# A nanobody against an Escherichia coli fimbrial protein

The starting design was a 120-residue nanobody (VHH) modelled against a fimbrial protein from Escherichia coli.

Target sequence: MNKYIIQWCFTVFIFSFSGATFAAPKGICTSDNGAFHSTLDFSGYLITADENKVGETFNKTVTNGDSYPAHCHCDTGKVGEFPYIYYTARINEALSYAGVRSNVNYFNLNPNLDVGISIDLLGVGYINAPFEYHANRPTGGSYKCSRTDPLSISSGAKAIIYFYIKKTFAGKLIIPETLVAKLYGTISRDTPVDYSQPMADVYIRGDITAPQSCEINSLRPINFDFKEIPAADFSSVAGSTVTTHKITKTVTIELSVLGSVA

Starting nanobody: EVQLVESGGGVVQPGGSLRLSCAASGFTFSSYGMYWYRQAAGIERELIARIETNGRTTYVDSVKGRFTISRDNSENTMYLQMNSLRAEDTGLYYCAKGGDPSEPFSQPIWGQGTLVTVSS

Predicted starting complex, target first:
């Protein structure tokens, strides 16, 4: 009885996956000719000395202004017109998670910076990645699944890029084109994401310039030890000088240049 | 009104070359990605090349290394240089403008197409 049930479930599962639709997308949205290569360029970004301190955050909204042709595909029992695309965003697996700060997820970018990203969804605004099955909110309209003519999609072409300083720097820090996120679309919340078929690959590139700064003695106090002075050597006049016990101390002050030269 | 006018199609022998042009008007050309589509008889239009606002280009595998898309924003014109043409490249070639990113579920706007025939 259990062997027959397991065999039936396994056969039905294999039959469902190996059917005529095995190679065709089901319920997902795909960019024509592969994922859209979205480049979000923040070149020429200037920060202040106050922003260039460990623990500080700053951000920039970036758009490339492009759209891309896409198709959303019907699924078994899910045909006709749909009001929304359900978006899922994953962070590049090469970028290790670095924590949450001010409701933004951060990921290790390089020795100086952690990075976060919020992706604009039509009619919703910016959603911090990663996220799953977030519907857009267009003002009216619908699309047919598996239609002949493509949709024009701009999801992934506009984002807020967040930076967190984990090590200060001076001058220009160059960030080469780096994959940060992959964006996926489905026709419904019930449709499994196909992680092999992103709609967009979201890259960042650019540079950040910070002024050079210095610290004096690493903000450590300079200590004087006034050794014991006999009470008889003190003047009874407030503010007068004790001439028999002059203490001179030579101190070495450490000057540090904050940040690495980029 | 958006207008896209393709030209440069014709009859050519296998291994030959053609250069298609797309003259655009009625919109800010430099603000939109531009596309070339191809339609063979009895087949749906297929995207074969695109050029983004930043100049990045993408091609379908069947034309990589043979076709080159380009744009001249000062002339509001997109081009397709087609080299090493094959019989399977025969079809109607459409210029297309990308949809407005602020409009829900918009679609590209196509020209009327220019015919390319590759035959011996």
């Amino acid at each position: 009885m259990n062997k027959y049930i397991i065999q039936w479930c396994f056969t039905v599962f294999i039959f469902s996956f190996s059917g005529a639709t095995f190679a065709a997308p089901k319920g997902i949205c795909t960019s024509d000719n592969g994922a859209f290569h979205s480049t979000l360029d923040f070149s020429g970004y200037l920060i202040t000395a106050d922003e260039n301190k460990v623990g500080e955050t700053f951000n920039k909204t970036v758009t490339n202004g492009d759209s891309y042709p896409a198709h959303c595909h019907c699924d078994t029992g899910k045909v006709g017109e749909f009001p929304y695309i359900y978006y899922t965003a994953r962070i590049n697996e090469a970028l290790s998670y670095a924590g949450v700060r001010s409701n933004v997820n951060y990921f290790n970018l390089n020795p100086n910076l952690d990075v976060g990203i919020s992706i604009d969804l039509l009619g919703v605004g910016y959603i911090n990645a990663p996220f799953e099955y977030h519907a857009n909110r267009p003002t009216g309209g619908s699309y047919k699944c598996s239609r002949t003519d493509p949709l024009s999609i701009s999801s992934g072409a506009k984002a807020i890029i967040y930076f967190y300083i984990k090590k200060t720097f001076a001058g220009k820090l160059i960030i080469p084109e780096t994959l940060v996120a992959k964006l996926y679309g489905t026709i419904s919340r019930d449709t499994p994401v196909d992680y092999s078929q992103p709609m967009a690959d979201v890259y960042i590139r650019g540079d950040i310039t910070a002024p050079q700064s210095c610290e004096i003695n690493s903000l450590r106090p300079i200590n004087f030890d006034f050794k014991e002075i006999p009470a008889a050597d003190f003047s009874s006049v407030a503010g007068s000088t004790v001439t028999t016990h002059k203490i001179t101390k030579t101190v070495t002050i450490e000057l540090s240049v904050l940040g690495s030269v980029a | 009104e958006v207008q896209l006018v393709e030209s440069g199609g014709g009859v050519v022998q296998p291994g030959g070359s053609l250069r298609l042009s797309c003259a655009a008007s009625g919109f800010t050309f430099s603000s939109y990605g531009m596309y070339w589509y191809r339609q063979a008889a009895g087949i749906e239009r297929e995207l074969i090349a695109r050029i983004e606002t930043n100049g990045r280009t993408t091609y379908v595998d069947s034309v990589k290394g043979r076709f080159t898309i380009s744009r001249d924003n000062s002339e509001n014109t997109m081009y397709l240089q087609m080299n090493s043409l094959r019989a399977e490249d025969t079809g109607l070639y459409y210029c297309a403008k990308g949809g407005d990113p602020s409009e829900p579920f918009s679609q590209p706007i196509w020209g009327q197409g220019t015919l390319v025939t590759v035959s011996s």

All structures and effects on binding described here were computed, and none was measured experimentally. Residues are numbered sequentially along each chain, without an antibody numbering scheme.

The nanobody met a surface of loops and a few strands with its three complementarity-determining regions (CDRs) and its framework. Tyr35 in CDR1 lay against target Ser67 and Pro69, while CDR2 reached target Phe36, His37, Asn64, Asp66 and Glu177. CDR3 rested against the loops around target Pro138 and formed backbone hydrogen bonds with target Ser152. From the framework, Arg45 made a salt bridge with target Asp149, and Leu47 contacted target Asp32 and Asn33.

1. The first variant, R50V, put a short, branched hydrophobic residue in place of a CDR2 arginine that only grazed target Ser31, Asp32, Gly34, Phe36, Tyr68 and Pro69. It ranked far lower than the starting design, which remained the current lead. No reliable pose emerged, so the cause was uncertain. The long arginine may have filled space between the proteins, its light contacts adding up to something valine could not supply.

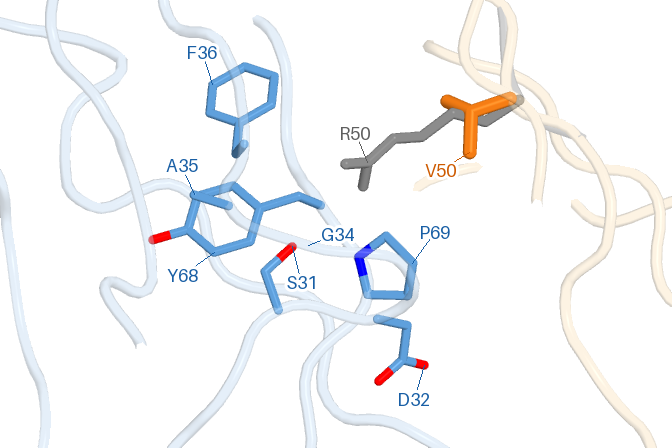
R50V is laid onto the earlier design's pose near target Ser31, Asp32, Phe36, Tyr68 and Pro69, with the old side chain gray, the new one orange and target residues blue. Dashes in these pictures mark polar contacts in a single prediction; a bond that most other predictions lack is treated as absent in the text.

2. F105M changed the CDR3 phenylalanine whose ring sat among target Pro83, Ile85, Pro138, Gly141, Ser142 and Tyr143. This variant was predicted to bind far worse and was dropped. It could not be placed on the target with confidence. Methionine is also hydrophobic, so the result suggested that this pocket favored the broad, rigid shape of an aromatic ring over a flexible chain.

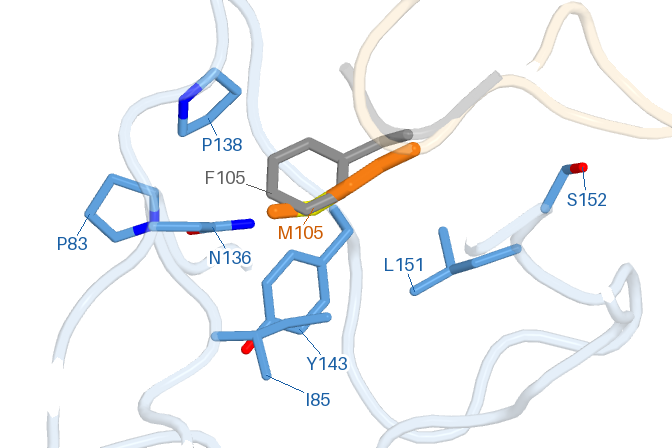
F105M is shown with target residues including Pro83, Ile85, Pro138 and Tyr143.

3. E52Q removed the charge from a CDR2 glutamate that lay against target Phe36 and Asp66, close to the aspartate's own negative charge. The variant ranked higher and became the current lead. Gln52 kept both contacts and added a hydrogen bond to the backbone of target His37. An amide of nearly the same size probably relieved the repulsion while offering a hydrogen-bond donor, although this one mutation could not separate the two effects.

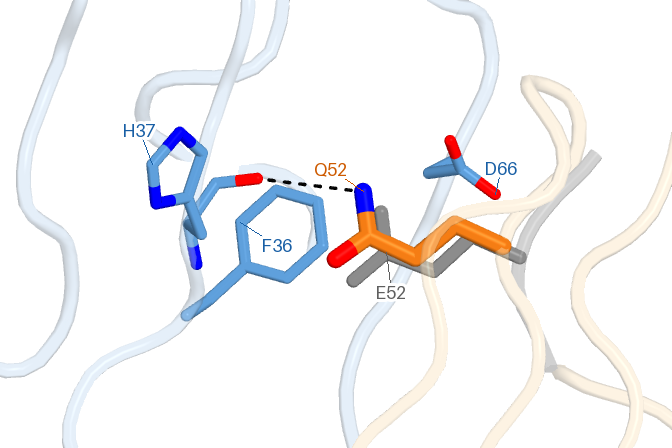
E52Q appears beside target Phe36, His37 and Asp66.

4. Also in CDR2, R56H replaced an arginine that leaned on target His37 and hydrogen-bonded to it. The ranking hardly moved, and Arg56 stayed. His56 still touched target His37 but lost the hydrogen bond. Elsewhere, binder Gly33 gained a hydrogen bond to target Asp66 and binder Arg50 gained bonds to target Ser31 and Gly34, while binder Phe105 lost contact with target Ile85. These gains and losses may have cancelled.

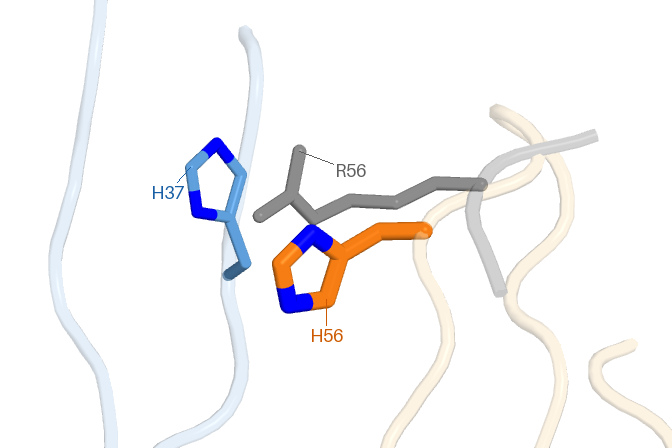
R56H is drawn next to target His37.

5. G33A added a methyl group to a CDR1 glycine in marginal contact with target Asp66. Predicted binding was worse, so the glycine was retained. Ala33 merely brushed target Asp66 and Ser67, and these contacts did not explain the decline. One possibility was that the loop relied on a backbone conformation more accessible to glycine.

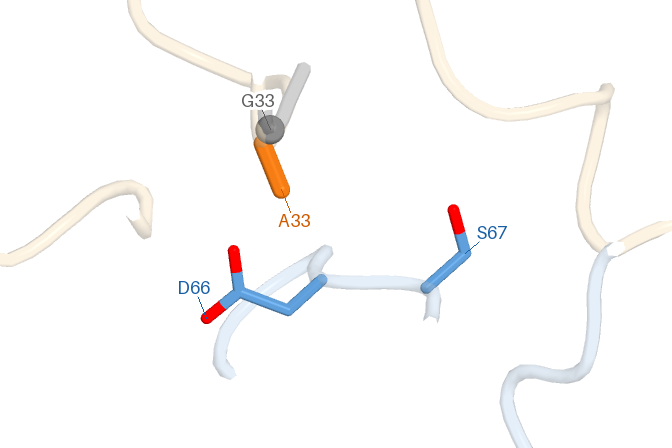
G33A is shown with target Asp66 and Ser67.

6. In CDR3, G99H placed an imidazole side chain on a glycine whose backbone hydrogen-bonded to target Ser67 and Ser152. It ranked lower than the current lead and was set aside. His99 held the bond to Ser152 but lost the one to Ser67. New contacts from binder Tyr35, Phe105 and Gln107 to target Ser67, Tyr84 and Asp149, respectively, did not compensate. The added bulk may have shifted a backbone that had bridged two target segments.

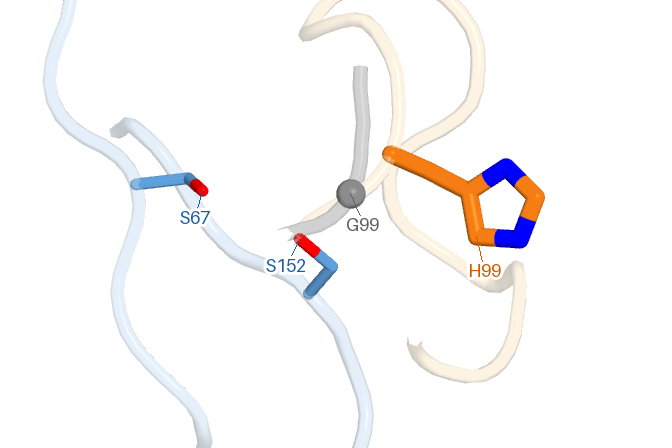
G99H appears with target Ser67 and Ser152.

7. P104Q exchanged a CDR3 proline resting on target Pro138 for a flexible, polar glutamine. Predicted binding was essentially unchanged, and the mutation was not carried forward. Gln104 maintained that contact and hydrogen-bonded to the backbone of target Thr139 and Gly140. The new bonds may only have repaid the cost of displacing water and giving up proline's rigidity.

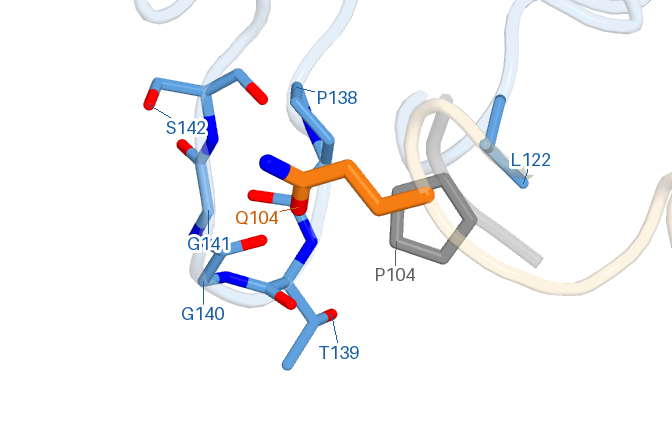
P104Q is shown with target Leu122 and the stretch from Pro138 to Ser142.

8. G98Q gave a side chain to another CDR3 glycine, which lay just within reach of target Ser67 and Ser152. The variant was predicted to bind better, and G98Q joined E52Q in the current lead. Gln98 fitted against target Asp66 and Ser67 and hydrogen-bonded to the backbone of target Gly65 and Ser67. It apparently filled unused space and brought its amide to main-chain groups along this loop.

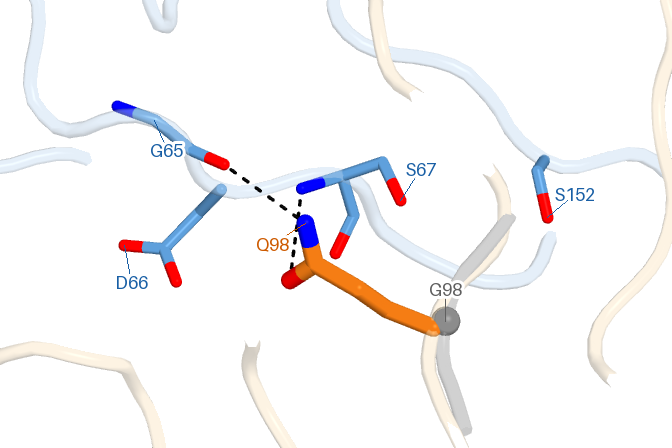
G98Q is drawn with target Gly65, Asp66, Ser67 and Ser152.

9. Y35R substituted arginine for the CDR1 tyrosine that hydrogen-bonded to the backbone of target Ser67 and pressed against target Pro69. The variant ranked far lower and was discarded. With no dependable pose, its contacts could not be assessed. Arginine can donate hydrogen bonds, but its flexible, charged chain was probably a poor substitute for a ring that both covered the proline and held a hydroxyl in position.

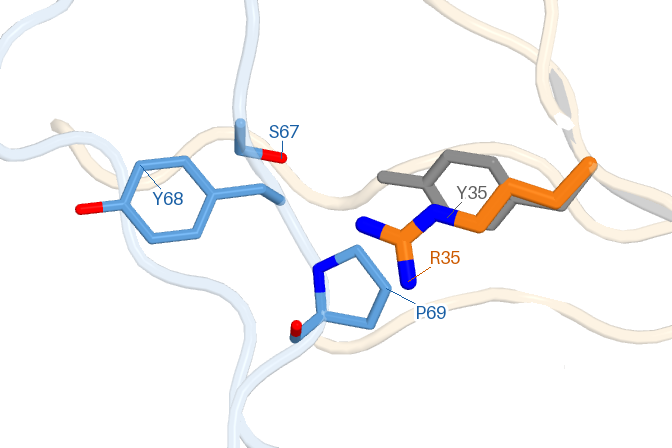
Y35R is laid onto the earlier design's pose beside target Ser67, Tyr68 and Pro69.

10. Q98N removed one methylene from the binder glutamine that contacted target Asp66 and Ser67 and bonded to the backbone of target Gly65 and Ser67. Binding was predicted to be far worse, so Gln98 stayed. Asn98 hydrogen-bonded to target Ser67 and lay against Ser67, Tyr68 and Ser152, but no longer bonded to Gly65. The salt bridge from binder Arg45 to target Asp149 also disappeared, as did hydrogen bonds from binder Leu47 and Thr53 to target Asn33 and Asn64. Accommodating the shorter amide may have shifted the whole nanobody.

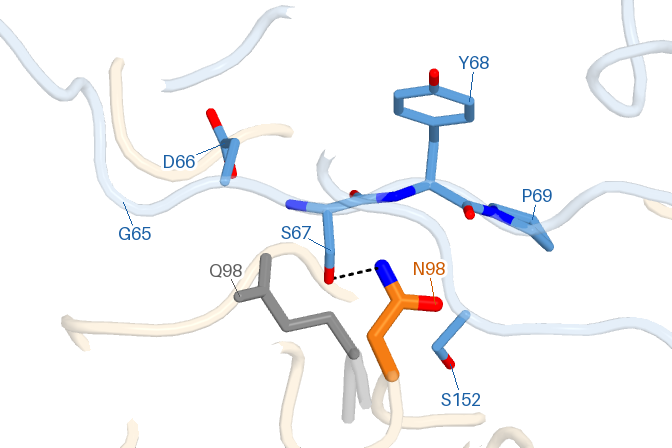
Q98N appears with target Gly65 through Pro69 and Ser152.

11. P108L replaced a CDR3 proline that sat against target Pro150 with leucine. This variant ranked higher and became the current lead, now carrying E52Q, G98Q and P108L. Leu108 kept that contact and extended to target Pro69 and Ser152. Binder Gln107 gained a hydrogen bond to target Arg147, while binder Gly99 lost its bond to target Ser67. The likely benefit was that a larger hydrophobic side chain covered both target prolines, though a freer backbone could also have contributed.

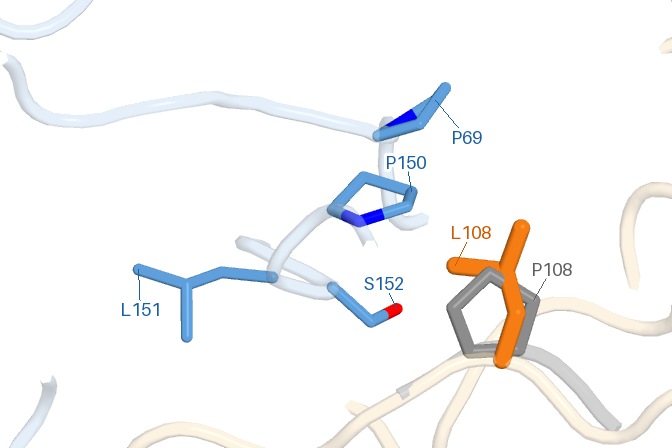
P108L is shown with target Pro69, Pro150, Leu151 and Ser152.

12. S102P introduced proline at a CDR3 serine that only skimmed target Leu122. It ranked far lower, leaving the current lead unchanged. Pro102 made the same faint contact and binder Gln52 settled against target Asp66, but binder Pro101 lost a backbone hydrogen bond to target Ser154. Proline restricts backbone angles and lacks an amide hydrogen, so a second one in succession may have distorted the loop.

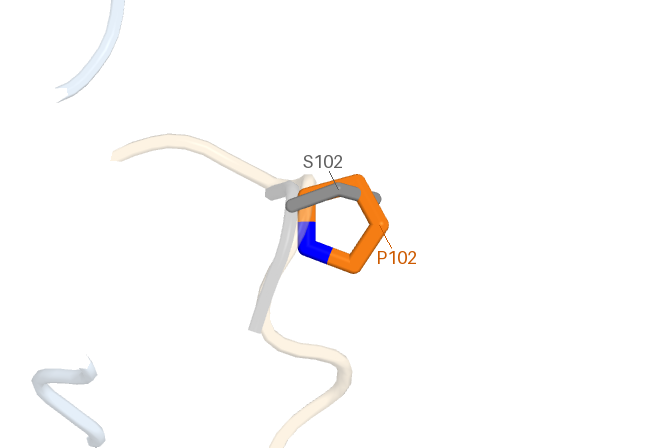
S102P is shown with no target residue close enough to be drawn.

13. Q107L put leucine in place of the CDR3 glutamine that lay along target Arg147 and hydrogen-bonded to it. The variant ranked about level with the current lead and was not adopted. Leu107 made only glancing contacts with target Arg147, Pro150, Leu151 and Ser152. The glutamine's hydrogen bond therefore seemed to contribute little, which supported crediting the earlier P108L gain to Leu108 itself.

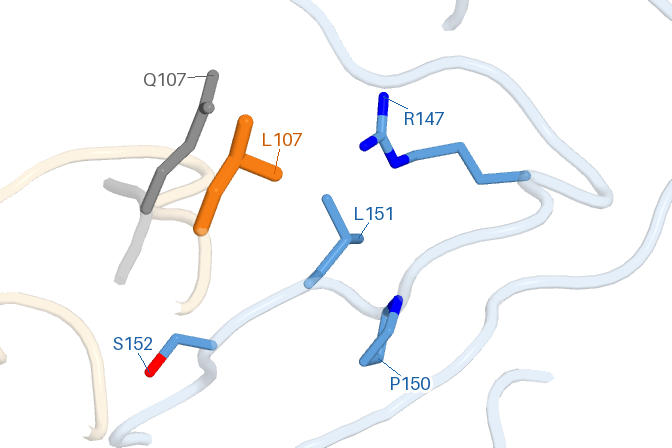
Q107L is drawn with target Arg147, Pro150, Leu151 and Ser152.

14. S102Q lengthened the binder serine near target Leu122 into a glutamine. Predicted binding stayed about the same, and Ser102 was kept. Gln102 lightly brushed target Leu122 and Lys158. Tolerance of this larger side chain suggested that proline's penalty here had come from its backbone constraints.

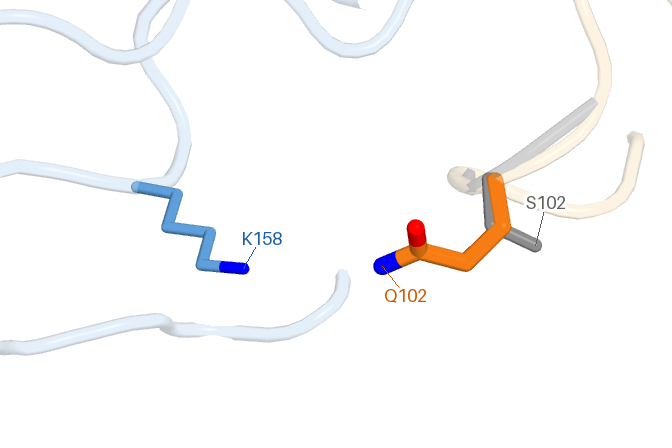
S102Q appears near target Lys158.

15. S31R placed a long, positively charged side chain at binder Ser31, a CDR1 residue that scarcely reached target Gly65. The ranking showed no clear change, so the serine remained. Arg31 had the same slight contact and found no new partner, probably because it faced solvent at the rim of the interface.

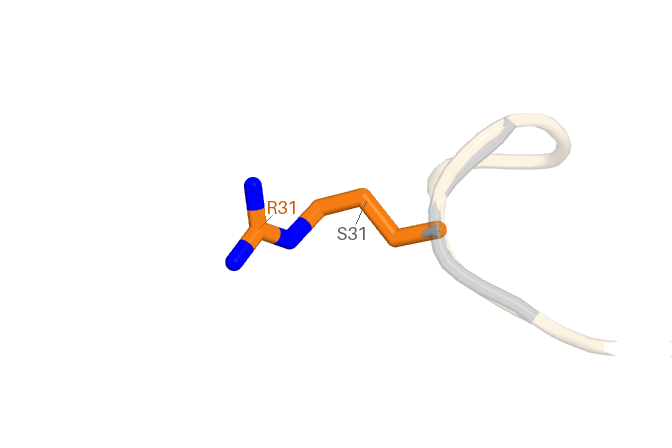
S31R is shown with no target residue near enough to be drawn.

The best design overall was variant 11, combining E52Q, G98Q and P108L. It was predicted to bind far better than the starting design, and its interface was modelled with confidence.

Final nanobody: EVQLVESGGGVVQPGGSLRLSCAASGFTFSSYGMYWYRQAAGIERELIARIQTNGRTTYVDSVKGRFTISRDNSENTMYLQMNSLRAEDTGLYYCAKQGDPSEPFSQLIWGQGTLVTVSS

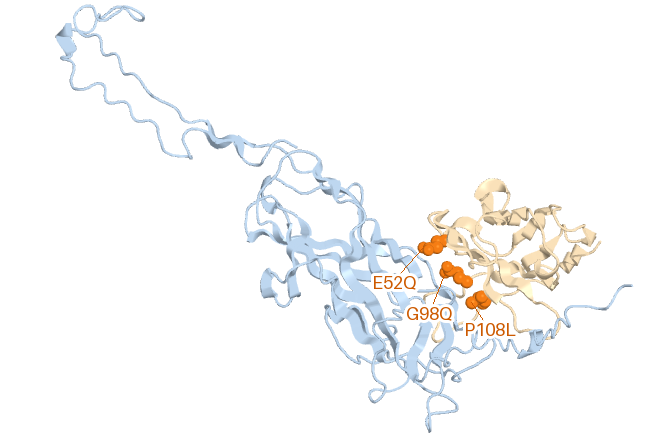
The final complex is shown with the target pale blue, the binder pale orange and the side chains changed by E52Q, G98Q and P108L as orange spheres.

Against this target, the predictions favored aromatic rings at binder positions 35 and 105, one against target Pro69 and the other in the pocket around target Pro138 and Tyr143, with leucine at 108 spanning target Pro69 and Pro150. Near the target's acidic Asp66, they favored neutral glutamines at binder positions 52 and 98 that hydrogen-bonded to target backbone, with glutamine's full length preferred at 98. They also favored keeping binder Arg50, despite its faint contacts, and the glycines at 33 and 99. Binder Arg45, Leu47 and Thr53 supplied polar contacts but were never varied, while the mutations tried at 31, 56, 104 and 107 made little difference. The predictions argued against a negative charge at binder position 52, a shorter amide at 98, proline at 102 and the loss of either aromatic ring.